# Weighing substitutions in a minibinder against a DUF507 protein

The target is a bacterial DUF507 domain-containing protein, and the sequence used here may be just one of its domains. Its binding site comprises helical surfaces and neighboring loop residues.

Target sequence: MRLTDARISHLSHRLRNDLQKGGLADFPDEPAAHREAKAVLESYAGAEEAVDAFARDRISRLSRKVPEGGREWDILYRKYFEEEMTRRKL

The starting design, an 89-residue minibinder: MSERERERARQRFRFRVGDLTITIGFDDFANIFTALQPIILDDSISAREVLRRIKRAVYENLKRKFERDGGENAEAILASIDEQLRKLQ

Structure prediction before any mutation:
Amino acid sequence: MRLTDARISHLSHRLRNDLQKGGLADFPDEPAAHREAKAVLESYAGAEEAVDAFARDRISRLSRKVPEGGREWDILYRKYFEEEMTRRKL
Amino acid sequence: MSERERERARQRFRFRVGDLTITIGFDDFANIFTALQPIILDDSISAREVLRRIKRAVYENLKRKFERDGGENAEAILASIDEQLRKLQ
């Protein structure tokens, strides 16, 4: 699911709330915690988009044509996406 | 070093493991939040399961941190983390 600025802000607040509700964390400087949580989510979204592009490009470079939306394309996309996510330690 | 980088180096984030309170820096905070992203982005997970997975991910990341970094109270912290992970099974 694509991360918009509004969704990132919402998820940052949700994460902070869930950590506090679960008794896992207290954030005395809430603006700093929110700012840094947003920064992490924004960086992840950018890296995820790059991984998506990498996986699609890798399929497009195959010697044979694999139609997008087909079963084989989906299998290869998941494989290449997960491999690249692992390589980037995401 | 930029002003933003200096600010991050001074940041401290307070976490709880059972009765223990620990304080971690920005790099460890960022590692924890990176691990939480796939959990919060999965709309198919129930609210109860989301919370359980968040707790597990936080404790597992803190365990790796203290196994790697050690520190004055690392043994007590790791024991408390293991207890909390056991309670989540």

All structures and changes in binding described here are computed predictions, not measurements. Each design modifies the incumbent, the best design so far, and is compared with it. Residues belong to the binder unless marked as the target's.

## F15Q

Q: What happens when glutamine replaces F15 in the binder's first strand?

A: The substitution is predicted to be deleterious, so the starting design stays. Neither version can be placed reliably on the target, which leaves no contacts to explain the difference.

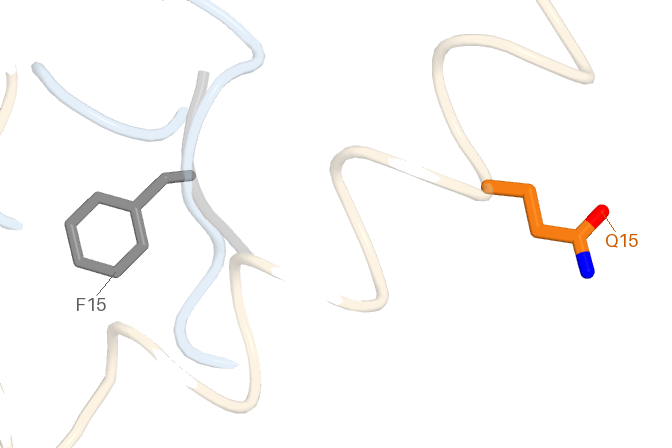
F15Q, with the old binder overlaid on the new pose and no target residue near enough to draw; close-ups show old side chains in gray, new ones in orange and target residues in blue. Throughout, dashed lines are the polar contacts of just the one model drawn; the discussion ignores those that don't recur across predictions.

## R14P+F33L

Q: How does proline at strand position 14 fare alongside leucine at position 33 in the second helix?

A: The pair is expected to enhance affinity, and this design becomes the incumbent. A credible binding arrangement now appears. P14 rests against target D26 and P28, with a hydrogen bond between its backbone and that of target D26. L33 fits against hydrophobic target residues L15, A37 and V40. Proline may restrain the strand, and leucine may fit better than a bulky ring, but neither substitution can be credited alone.

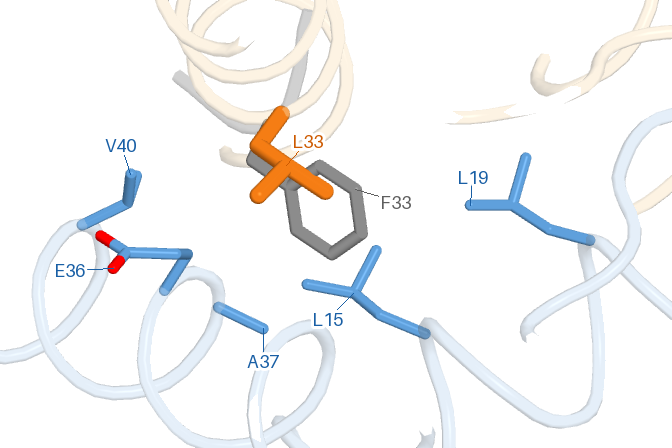
F33L with target L15, L19, E36, A37 and V40.

## F29N+V50D

Q: What about asparagine at 29 in the second helix, plus aspartate at 50 in the third?

A: Reduced affinity is expected, and the incumbent stays. F29 lies against target F27 and E36, while V50 only grazes target R14 and D18. With both replaced, the binder's placement becomes uncertain. Lost hydrophobic packing or a negative charge near target D18 could be responsible.

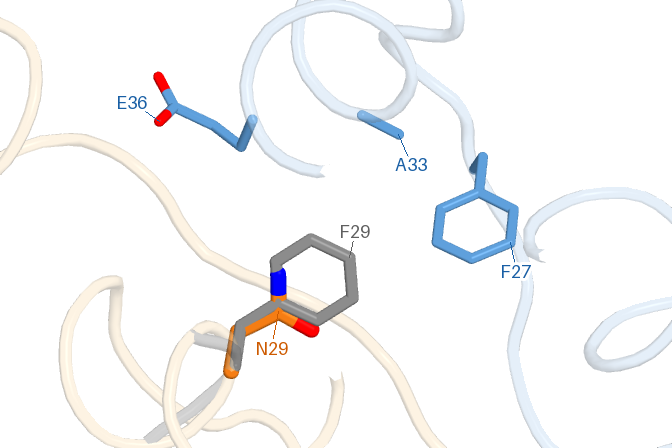
F29N, with the variant overlaid on the earlier pose, beside target F27, A33 and E36.

## L51M

Q: Does exchanging L51 for methionine in the third helix matter?

A: The change is predicted to be beneficial and is carried forward. Leucine only brushes target D18 and G22, whereas methionine settles against them, plausibly because its flexible side chain reaches farther. Elsewhere, I40 gains a backbone hydrogen bond to target R14, while L41 leaves target L3 and D43 loses its salt bridge to target R7.

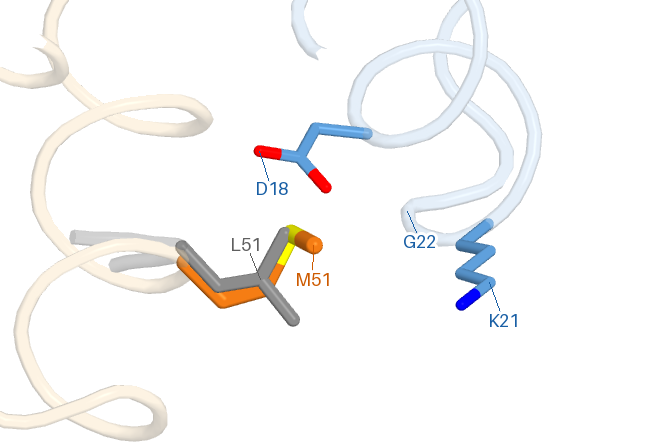
L51M with target D18, K21 and G22.

## R16P

Q: How does the strand take a proline in place of R16?

A: It is expected to reduce affinity sharply and is dropped. The backbone of R16 hydrogen-bonds to that of target L24, but the proline design has no dependable placement. Proline lacks an amide hydrogen and restricts backbone geometry, so it probably disrupts this pairing.

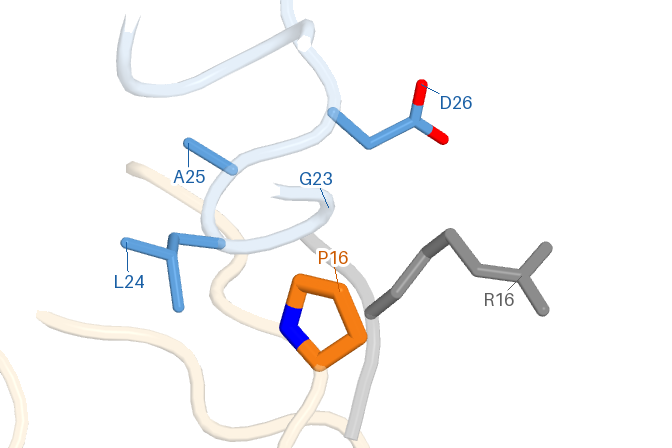
R16P with target G23, L24, A25 and D26.

## R4L+F15L

Q: What do leucines do at position 4 in the first helix and position 15 in the strand?

A: Together they are predicted to be deleterious, and neither is kept. R4L removes a like-charge encounter with target R35 and makes no lasting contact in its place. L15 still touches target A25, but P14 loses its backbone bond to target D26. A disturbed strand may outweigh any relief from repulsion, although the two effects are not separated.

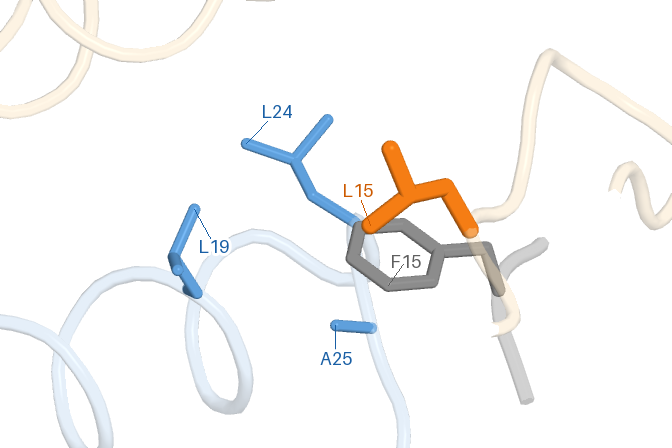
F15L with target L19, L24 and A25.

## E7F

Q: What follows when phenylalanine replaces E7 in the first helix?

A: Affinity is expected to fall, so glutamate stays. E7 forms a salt bridge with target R35, while phenylalanine finds no consistent partner. Giving up a charge pair for no new packing may explain the cost.

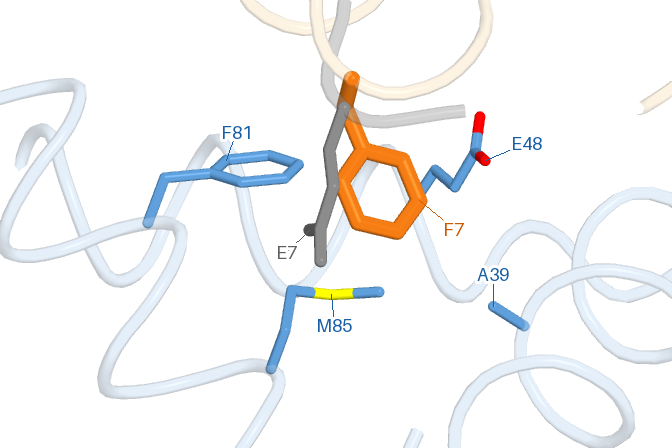
E7F, with the old binder overlaid on the new pose, beside target A39, E48, F81 and M85.

## Q37V

Q: How does valine compare with Q37 in the second helix?

A: It is expected to enhance affinity greatly and joins the incumbent. Both side chains contact target L41 and Y44, but compact, nonpolar valine probably suits that surface better than a polar amide. F13 also gains contact with target A32 and A33, and F29 with target A33. The bridge from E7 to target R35 disappears, so it seems dispensable in this arrangement.

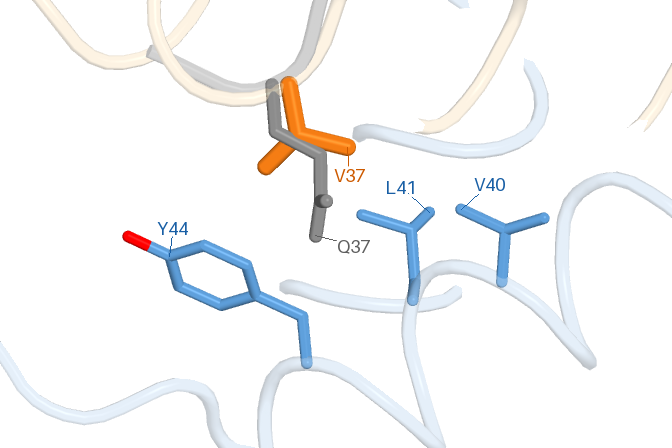
Q37V with target V40, L41 and Y44.

## F29L

Q: What is the effect of leucine at position 29 in the second helix?

A: It is predicted to be neutral, and the incumbent is retained. Phenylalanine contacts target F27, A33 and E36, of which leucine keeps only the glutamate. F13 now reaches target F27, which may compensate.

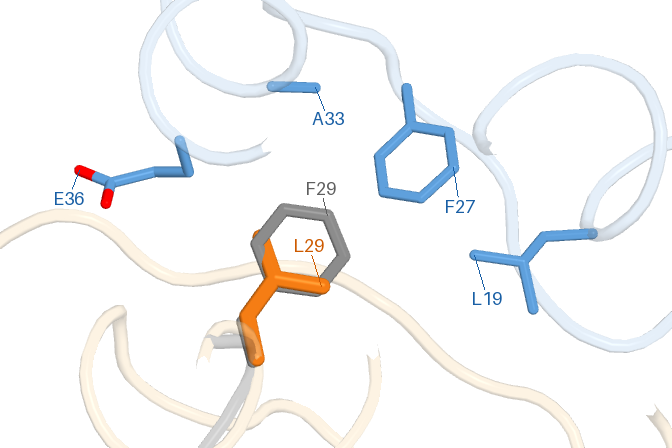
F29L with target L19, F27, A33 and E36.

## F29T

Q: And threonine at the same position?

A: This substitution is predicted to be deleterious, so F29 remains. Threonine holds none of the ring's contacts. F13 shifts from target A32 and A33 to target F27, P38 gains target Y44, and L33 loses target L15. Taken with the leucine and asparagine designs, this suggests that position 29 needs a sizable hydrophobic side chain.

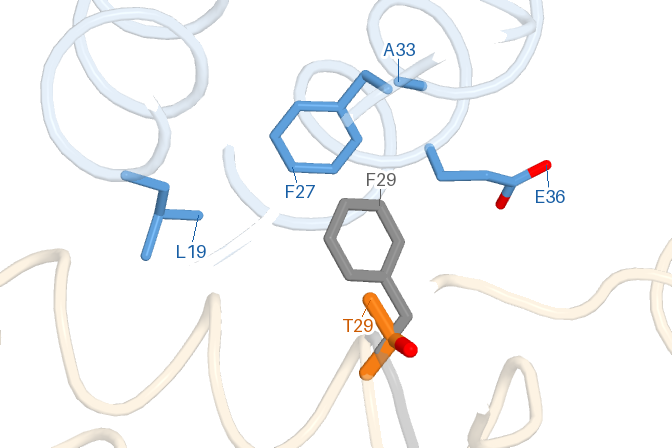
F29T with target L19, F27, A33 and E36.

## M51G

Q: What if M51 in the third helix becomes glycine?

A: The change is expected to reduce affinity and is set aside. Packing against target D18 and G22 vanishes, and F13, F29 and L33 lose some contact too. This fits the idea that reach matters here, though glycine may also loosen the helix.

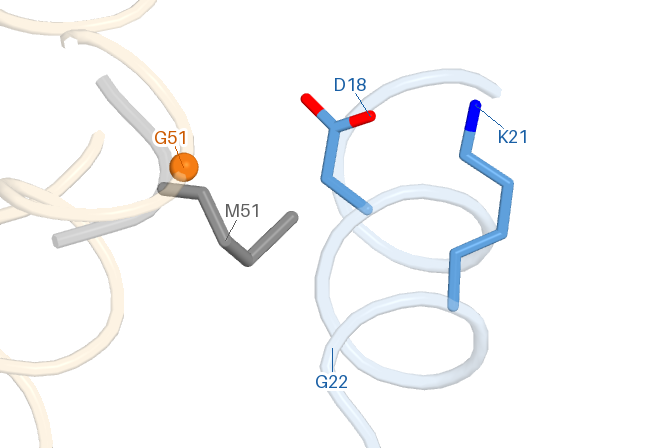
M51G with target D18, K21 and G22.

## F15D

Q: How does aspartate fare at strand position 15?

A: It is predicted to be strongly deleterious, and F15 stays. The contact with target A25 is lost, as is F13's packing against target A32 and A33. A short, charged side chain is probably a poor match for this nonpolar spot.

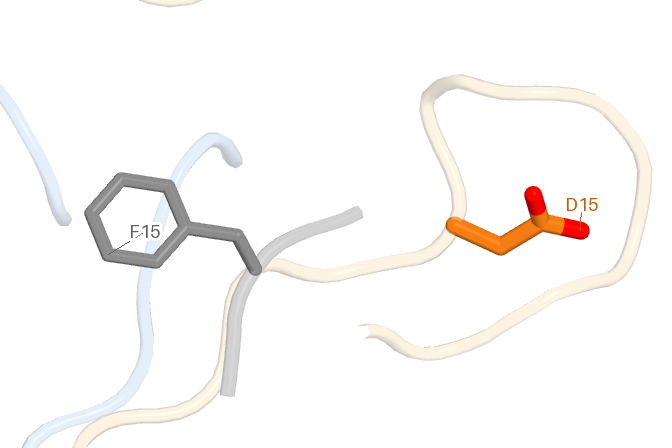
F15D, with the old binder overlaid on the new pose and no target residue near enough to draw.

## Q11M+P14I

Q: What comes of methionine at loop position 11 with isoleucine at strand position 14?

A: Affinity is expected to stay about the same, and the pair is not adopted. Q11 skims target A32, R35 and E36, whereas M11 packs against that glutamate. I14 keeps the backbone bond to target D26 and lies against target D26 and P28. R4 and R8 gain contacts around target R35 and E36, while F13 and F29 lose some around target A32 and A33. These shifts may cancel, and proline appears unnecessary for the backbone bond.

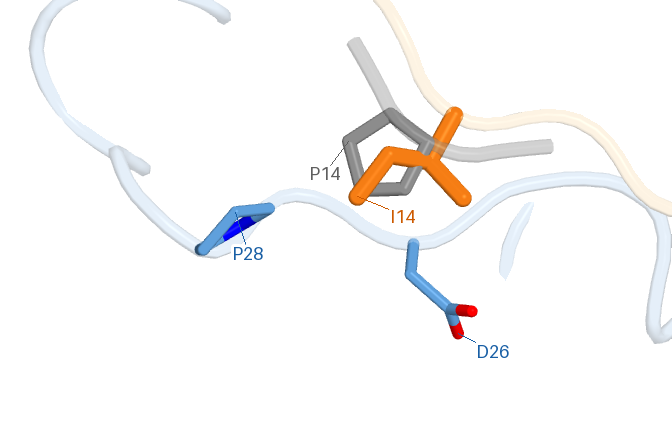
P14I with target D26 and P28.

## R8M

Q: What does methionine do in place of R8 in the first helix?

A: The prediction is reduced affinity, so arginine is kept. R8 forms a salt bridge with target E36, while uncharged methionine makes no persistent contact. F13 also slips off target A32. The charge pair probably helps secure this edge of the interface.

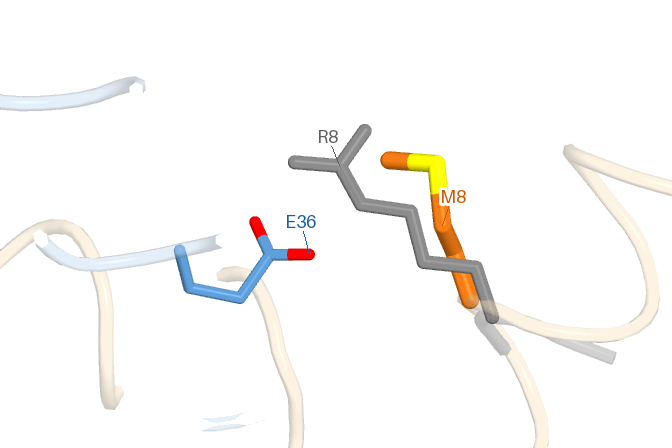
R8M with target E36.

## F15M

Q: How does methionine compare with F15 in the strand?

A: It is predicted to be deleterious and is not kept. Methionine still contacts target A25, but F13 loses target A32 and A33, and F29 loses target A33. Renewed contacts of E7 with target R35 and of L41 with target L3 apparently do not compensate. Since leucine also falls short in its paired design, the ring's shape may matter beyond its hydrophobicity.

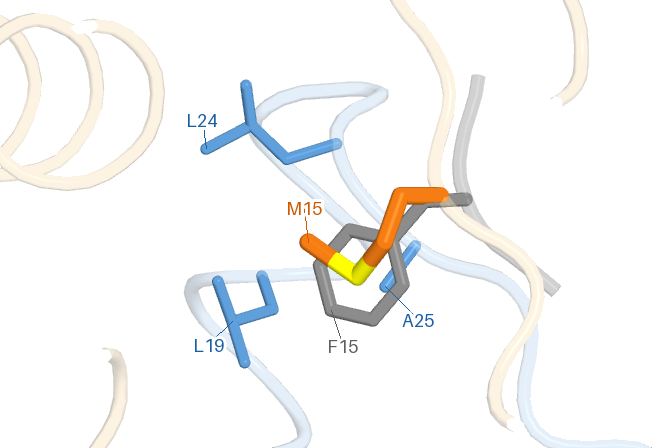
F15M with target L19, L24 and A25.

## A30T

Q: What happens when threonine replaces A30 in the second helix?

A: The predicted effect is neutral, and the incumbent stands. Threonine sits against target V40, which alanine scarcely reaches. E7 regains its bridge to target R35 and Q11 hydrogen-bonds to target E36, but F13 loses target A32 and L33 loses target E36. The gains and losses seem to balance.

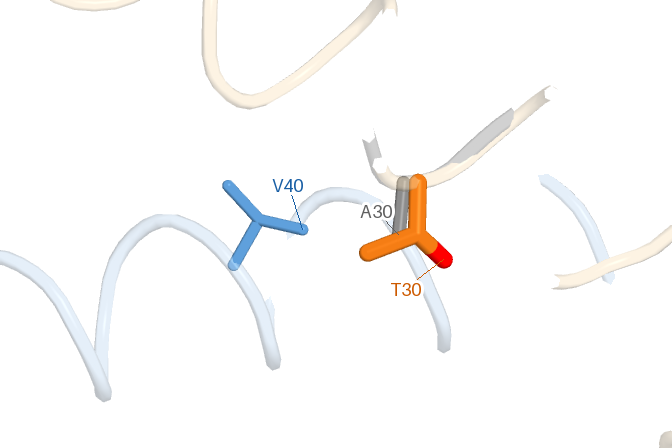
A30T with target V40.

## What the target wants

The best design carries R14P+F33L+Q37V+L51M and is predicted to bind far better than the start, with a confidently modelled interface.

Its sequence: MSERERERARQRFPFRVGDLTITIGFDDFANILTALVPIILDDSISAREVMRRIKRAVYENLKRKFERDGGENAEAILASIDEQLRKLQ

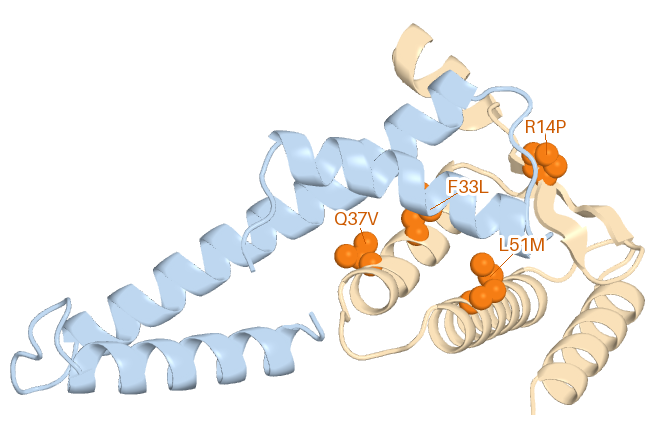
The whole final complex, with the target in pale blue, the binder in pale orange and side chains that differ from the start as orange spheres.

The predictions favor a nonpolar second helix against the target's helices. That means phenylalanine or leucine at 29, valine at 37 against target L41 and Y44, and packing from L33, L36 and I40. In the third helix, they favor methionine at 51 reaching target D18 and G22, while K55, V58 and Y59 cover target L24.

Along the target's loop, they favor a strand whose backbone at 14 and 16 pairs with target D26 and L24, supported by F13 and a phenylalanine at 15. Arginine at 8 complements target E36.

The predictions disfavor proline at 16, replacing the ring at 15 (especially with aspartate), small polar residues at 29, glycine at 51 and losing the positive charge at 8.